Q: What surface of phosphoglycolate phosphatase from Gemmataceae does this 70-residue minibinder cover?

Target: MPMSPVRAVFFDLGNTLVVSADRSWVPGAKAALADLRSRNLRLGVISNTGGRTREQLNPLLPADFDWAVFAPSLVILSGEVGYEKPSPEIFRRATDSSGVPAGECLFCTEDLIDTLVAQRVGMAAARVQPPPHADIGELVAALAAAGVLPQARPPEGTCPSGRA

Starting binder: MSIEELLSEEQLEKFKEKIKEQAKKKPLSDETAAFKALKKIPGHENLTPEDLENIYEEILELVEEFRAEQ

Co-folded model of the target and the binder:
């Protein structure tokens, strides 16, 4: 685990955020993304897409899937960048795009070997069980409890008046 | 742990053939070829990270040797 909170969190798509077999969300994934959006970090994706671009993936994703949840430069798809997992290069592309040290980037996936590759390029990594046992909410809760995630930011527009 | 402790003699021969085929694929780096081969080892998900790293290095050496012979 990293010594300080991470500043970027990347997810695998298939069988990590989205159940590949039926295009549904992995349990807790949508709510977990909303939680992570409330923190001082950026969200991304590292996914093997079989040559597909982001647009070509849309029919294979939940109908309410929204790419805007992720920072545009941190959506790293093999069909767009020309490297795929377990190539170390796709992970280096992700960390280079993040603008922060690799040790402040976290990769979340169900694939054990891909966690090892991410770690070898200097990223932190966390593994979730594949469906049907996957629960991204439990993963995020564990990461928060371990001090891996920054604290949630105050809602926009909140005035810190010092009224204490 | 070594590959020979994990695989039967027949599995090891098939695995080495797959490594040779992957080593001939010019778009893949040596590291990528070795990690792809590591994913193919039966039961790898039950091994410790240390064992996986050691086996990865063995595979990487094989990939490098096969490519150097080209």
């Amino acid at each position: 685990m990293p010594m300080s909170p991470v500043r970027a969190v990347f997810f695998d798509l298939g069988n990590t955020l989205v159940v590949s077999a039926d295009r549904s969300w992995v349990p807790g994934a949508k709510a977990a993304l909303a939680d992570l959006r409330s923190r001082n970090l950026r969200l991304g994706v590292i996914s093997n897409t079989g040559g597909r671009t982001r647009e070509q993936l849309n029919p294979l994703l939940p109908a309410d899937f929204d790419w805007a949840v992720f920072a545009p430069s941190l959506v790293i798809l093999s069909g767009e960048v020309g490297y795929e997992k377990p190539s170390p290069e796709i992970f280096r592309r992700a960390t280079d795009s993040s603008g922060v040290p690799a040790g402040e980037c976290l990769f979340c996936t169900e694939d054990l070997i891909d966690t090892l590759v991410a770690q070898r390029v200097g990223m932190a990594a966390a593994r979730v069980q594949p469906p049907p046992h996957a629960d991204i909410g439990e993963l995020v809760a564990a990461l928060a409890a371990a001090g891996v995630l920054p604290q949630a930011r105050p809602p926009e527009g909140t005035c810190p008046s010092g009224r204490a | 742990m070594s590959i020979e402790e994990l695989l039967s003699e027949e599995q090891l021969e098939k695995f080495k053939e797959k490594i040779k085929e992957q080593a001939k694929k010019k778009p893949l780096s040596d590291e990528t070829a070795a990690f792809k081969a590591l994913k193919k080892i039966p039961g790898h998900e039950n091994l410790t990270p240390e064992d996986l790293e050691n086996i990865y290095e063995e595979i990487l050496e094989l990939v490098e040797e096969f490519r150097a012979e080209q």

A: It covers a hydrophobic helical patch formed by the target's L112, I113, L116 and V117, and a neighbouring stretch from E84 to P88. Charged target residues border the patch, including acidic D111 and D114 and basic R120 and R127. All structures and outcomes here are computational predictions, not experimental measurements.

Q: The first trial is E53I, in the binder's third helix. How does it fare?

A: It underperforms the start by a wide margin in silico. E53 forms a salt bridge with the target's R120, which isoleucine cannot make, and the variant has no reliable docking position. That charge pair may help hold the starting pose.

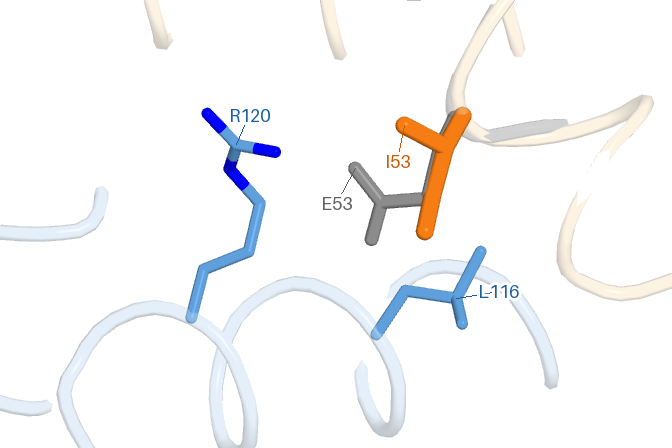
E53I is laid onto the earlier pose near target L116 and R120, with the old side chain gray, the new one orange and target residues blue. In every panel, a dashed line is a polar contact in that particular model; some don't hold up in repeat predictions, and the text doesn't count them.

Q: What about L38G, in the second helix?

A: This underperforms in silico, so the start remains the running best. L38 rests against the target's I113, and with glycine the binder's placement becomes uncertain. Glycine removes a hydrophobic side chain and tends to loosen helices, and either could contribute.

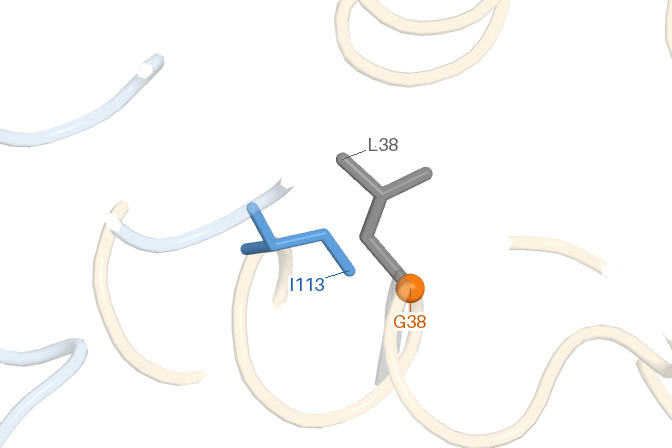
L38G is shown beside target I113.

Q: And E31W/T32Y/F35V, along the same helix?

A: The trio badly underperforms in silico and is dropped. Beforehand, E31 touches the target's P88, T32 meets its S87, and F35 spans its P86, I113, V117 and R120. Afterward, no dependable pose emerges. Two large rings may crowd the target's loop while valine fills less space than phenylalanine, but these effects cannot be separated.

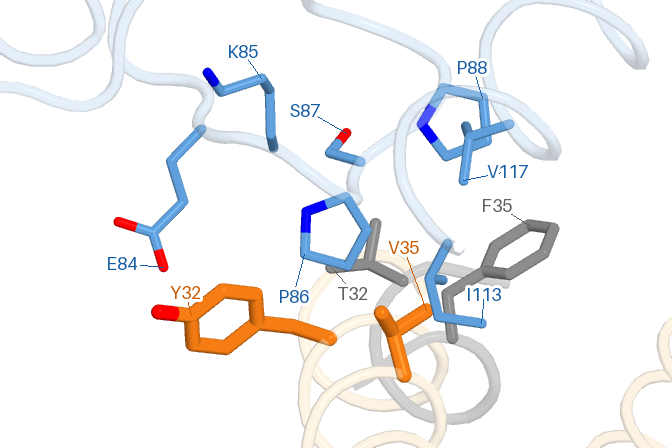
F35V and T32Y are laid onto the earlier pose near target E84 to P88, I113 and V117.

Q: What does Q22F do in the first helix?

A: It outperforms the start in silico and becomes the running best. Neither glutamine nor phenylalanine keeps a contact with the target here, and the binder's F35 loses its contact with target I113. The contacts do not explain the gain, though an effect on the binder's own fold is possible.

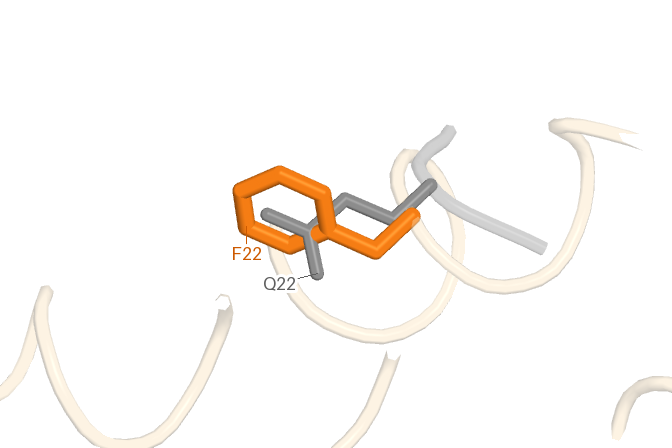
Q22F is shown with no target residue close enough to draw.

Q: With F22 in place, how does E57Q do in the third helix?

A: It underperforms in silico, and E57 stays. The glutamate's salt bridge to target R120 disappears, and glutamine makes no lasting contact, although the binder's L52 gains one with target I113. Since the two side chains are similar in size, the missing charge is the likely cause.

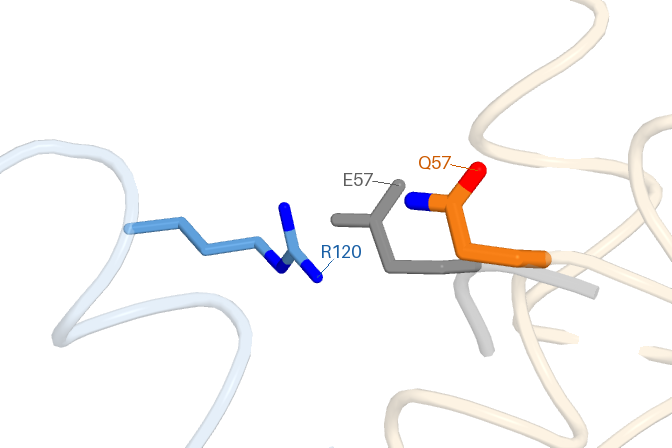
E57Q is shown beside target R120.

Q: What happens when E53I is tried on this background?

A: Again it underperforms heavily in silico and is set aside. The bridge from E53 to target R120 is removed and the binder cannot be placed with confidence, suggesting that F22 does not make up for that loss.

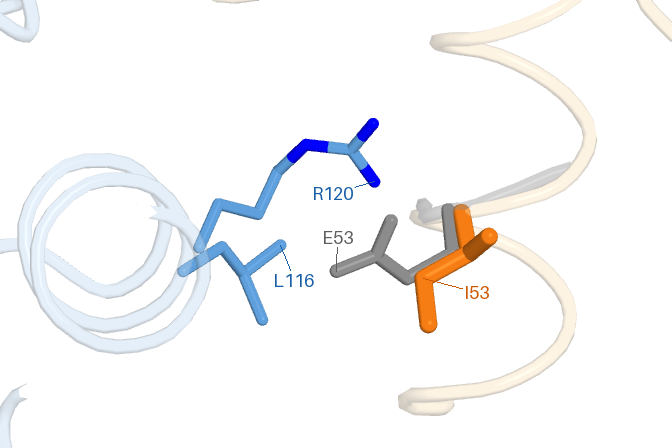
E53I is overlaid on the earlier pose beside target L116 and R120.

Q: How about S29A, in the loop before the second helix?

A: In silico it underperforms the running best by a lot. Neither residue steadily touches the target, and the binder's F35 and L52 both gain contact with target I113, so the interface offers no clear reason. A serine just before a helix often caps it with a hydrogen bond, which alanine could not supply.

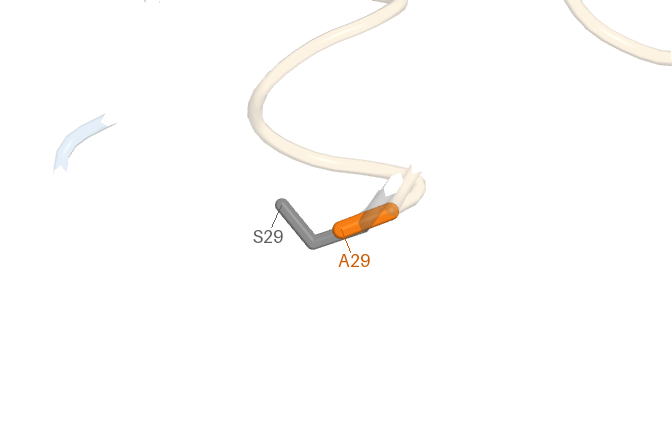
S29A is shown with no target residue within drawing range.

Q: What comes of T32V/I55V/Y56F, across the second and third helices?

A: The combination underperforms in silico and is not kept. V32 touches target S87 as threonine does, and position 55 stays off the interface. Where Y56 lies against target R120, F56 meets target I113, L116 and V117 in a shifted pose. The binder's S29 gains target P88, and its E31 takes over target V117 and R120 from F35, while K36 loses its salt bridge to target E84. The new packing may not repay those losses.

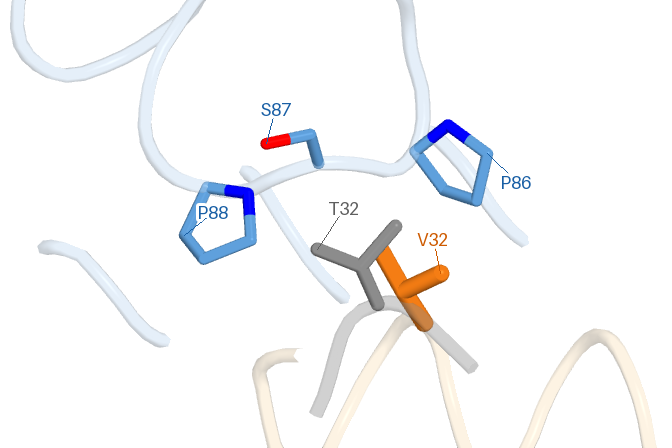
T32V is shown with target P86, S87 and P88.

Q: And L38E/E45L/L47M, in the second helix and the loop after it?

A: That set underperforms severely in silico, leaving the running best unchanged. L38 sits against target I113, while E45 grazes target L112 and R127 and L47 grazes the same L112. The variant finds no trustworthy pose. As with L38G, losing the leucine may matter, but the loop changes could share the blame.

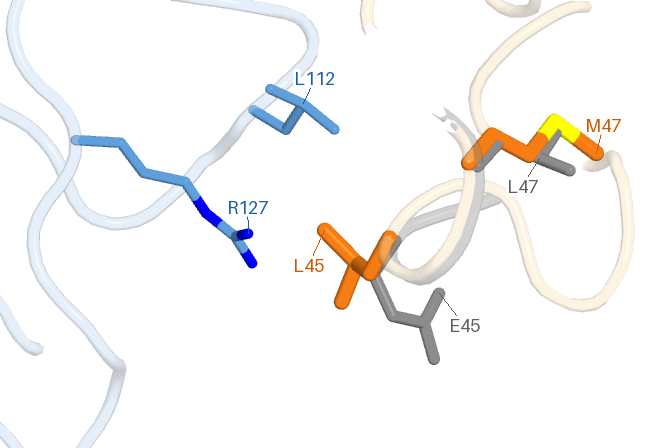
E45L and L47M are laid onto the earlier pose near target L112 and R127.

Q: What about F35K/P49D/E57D, in the second and third helices?

A: This trial outperforms in silico, and all three changes carry forward. F35 lies against target P86, V117 and R120, whereas K35 touches target P86 and I113 and forms salt bridges with target D111 and D114. Lysine seems suited to this spot, offering a hydrocarbon stem for packing and a positive tip for the acids.

P49 only brushes target L112 and L116, but D49 rests on that L112 and pairs with target R127. D57 keeps the bridge to target R120. The pose also shifts: the binder's S29, E31 and E53 gain target S87, P86 and L112 respectively, T32 leaves target S87, and K36 leaves target E84 and P86. The new charge pairs plausibly help, though no single change can take the credit.

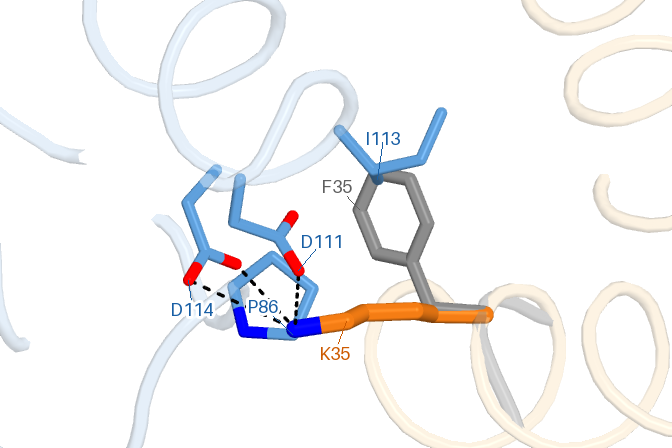
F35K is shown with the old binder laid onto the new pose, near target P86, D111, I113 and D114.

Q: How does S29A fare in the shifted pose?

A: It underperforms sharply in silico once more, so serine stays. Both residues touch target S87. The binder's E31 and Y56 gain target V117 and K35 adds packing against target D111, while E53 loses target L112. Two large losses in different poses suggest a structural role for serine that these contacts miss.

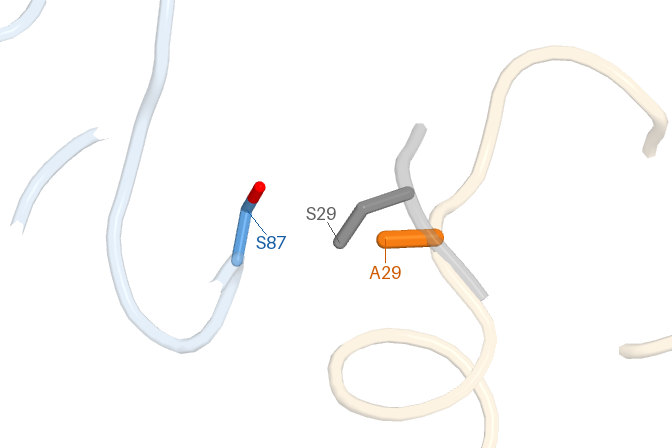
S29A is shown beside target S87.

Q: What does T32V/L52E/E69S do, in the second and third helices?

A: It performs about level with the running best in silico and is not adopted. V32 keeps threonine's contacts with target E84 and P86 and adds target S87. E52 keeps leucine's contact with target L112 and adds target I113, which the binder's L38 loses. Position 69 has no stable contact either way.

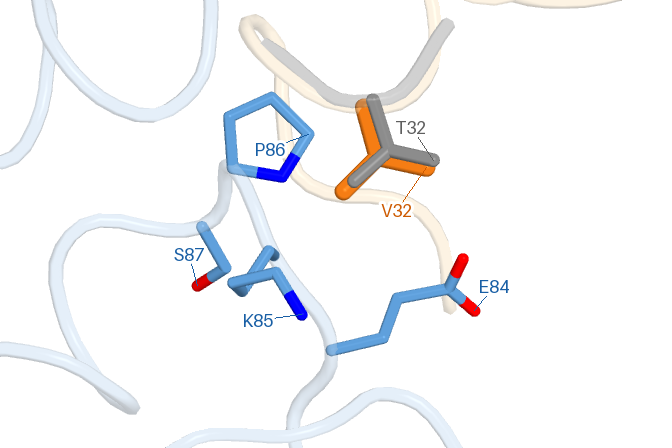
T32V is shown with target E84, K85, P86 and S87.

Q: And S29T/K35R/E53N?

A: Together they underperform by a large margin in silico and are discarded. S29's contact with target S87 gives way to a faint touch of T29 on target E84. R35 retains lysine's packing and salt bridges. N53 keeps target L116, loses target L112 and hydrogen bonds to target R120. Elsewhere, T32 gains a hydrogen bond to target E84, E31 loses target P88, and D49 loses both target L112 and the R127 bridge. Losing serine or the D49 contacts could explain the drop, so arginine cannot be judged alone.

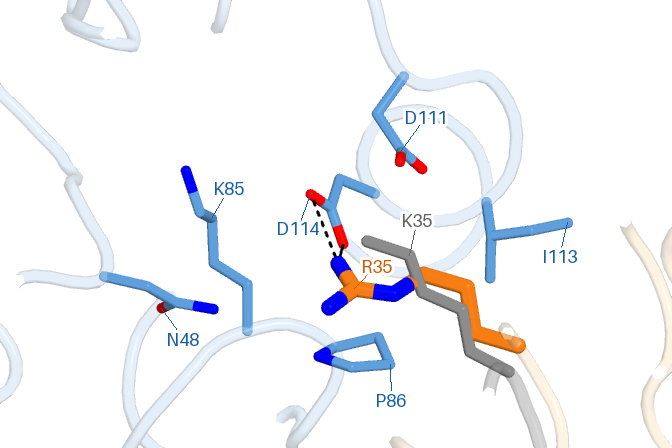
K35R is shown among target residues including P86, D111, I113 and D114.

Q: How does L52I/E53Y/D57W do, all in the third helix?

A: It greatly underperforms in silico, and the running best holds. I52 adds target I113 to the existing L112 contact, Y53 keeps only target L116, and W57 leans on target R120 without the salt bridge. The binder's L38 and Y56 lose target I113 and L116 respectively. New contacts from E31 to target V117, T32 to the backbone of target S87, and K36 to target E84 apparently do not compensate. The result fits E57Q in suggesting that position 57 needs its charge.

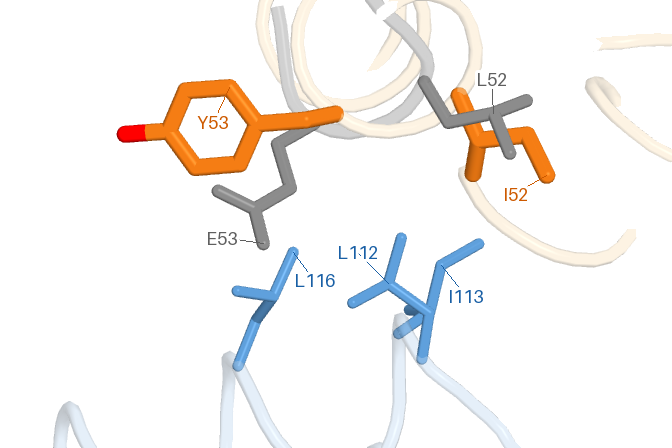
E53Y and L52I are shown with target L112, I113 and L116.

Q: What about E53A/Y56N/D57E, on that same helix?

A: This variant also underperforms steeply in silico and is dropped. In the running best, E53 touches target L112 and L116, Y56 covers target I113 and L116, and D57 pairs with target R120. With the changes, no pose is convincing. Smaller side chains at 53 and 56 probably leave the hydrophobic patch poorly covered, although the longer acid at 57 may contribute.

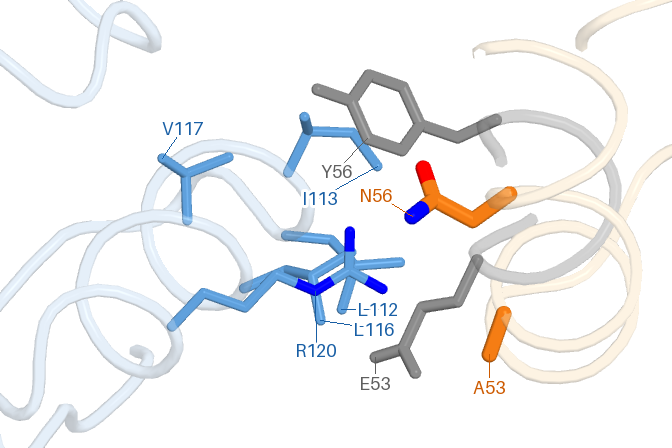
Y56N and E53A are laid onto the earlier pose near target L112, I113, L116, V117 and R120.

Q: What happens with L52E/E53I?

A: The pair outperforms in silico and becomes the running best. The partners stay the same: position 52 touches target L112, and position 53 touches target L112 and L116. In the earlier E53I trials, the change removes a salt bridge to target R120. Here E53 already faces two leucines instead, which isoleucine plausibly suits better. E52 also preserves the net charge, and this trial does not separate the two contributions.

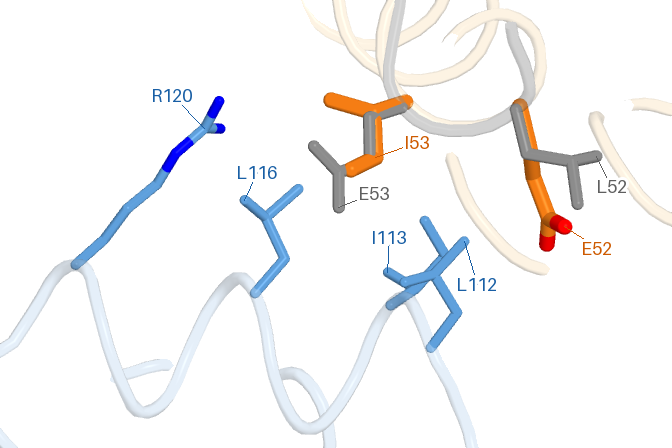
E53I and L52E are shown with target L112, I113, L116 and R120.

Q: How does K20R fare, in the first helix?

A: It roughly ties the running best in silico, and K20 stays. Both side chains are positive, and neither holds a contact with the target.

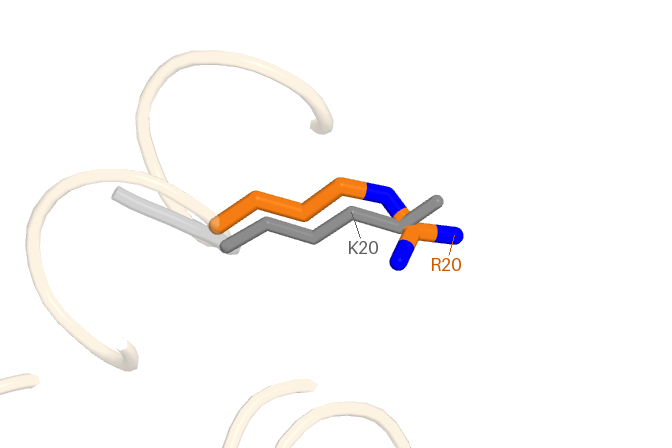
K20R is shown with no target residue near enough to draw.

Q: And F15L/T32V, in the first and second helices?

A: Performance in silico is about the same, so neither change is kept. Position 15 has no regular target contact before or after. V32 keeps target E84 and trades target P86 for S87, suggesting that this site tolerates a side chain shaped like threonine.

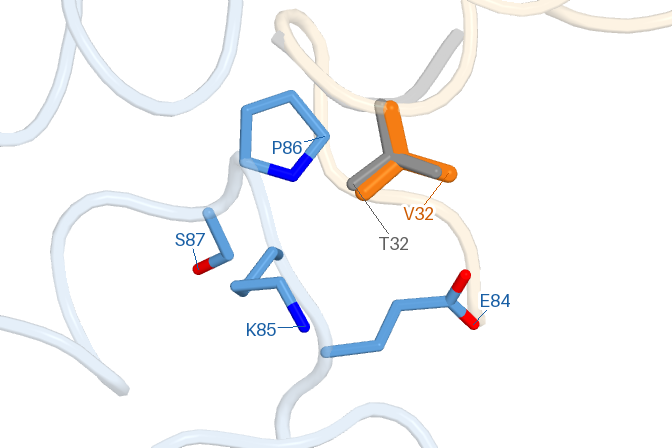
T32V is shown beside target E84, K85, P86 and S87.

Q: Which design is best overall?

A: The one carrying Q22F/F35K/P49D/L52E/E53I/E57D. It far outperforms the start in silico, and its interface is predicted with confidence.

Final binder: MSIEELLSEEQLEKFKEKIKEFAKKKPLSDETAAKKALKKIPGHENLTDEDEINIYDEILELVEEFRAEQ

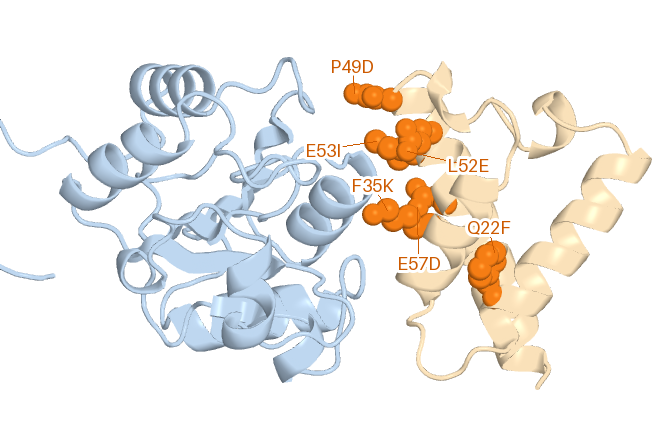
The final complex is shown with the target pale blue, the binder pale orange and side chains that differ from the start as orange spheres.

Q: What does this target want from a binder?

A: The predictions favor hydrophobic cover for the target's L112, I113 and L116, supplied by I53 and Y56 with E52 alongside, surrounded by matched charges. That means lysine at 35 for target D111 and D114, an acid at 49 for target R127, and an acid at 57 for target R120. Along the target's E84 to P88 stretch, they favor S29, E31 and a small branched residue at 32. Away from the interface, they prefer F22 for unclear reasons.

They argue against replacing S29 or L38 and against neutralizing position 57. Less certainly, since those changes come in groups, they disfavor large rings at 31 and 32 and small side chains at 53 and 56. Position 53 appears to depend on the pose, with an acid favored when it pairs with target R120 and isoleucine when it lies on the target's leucines.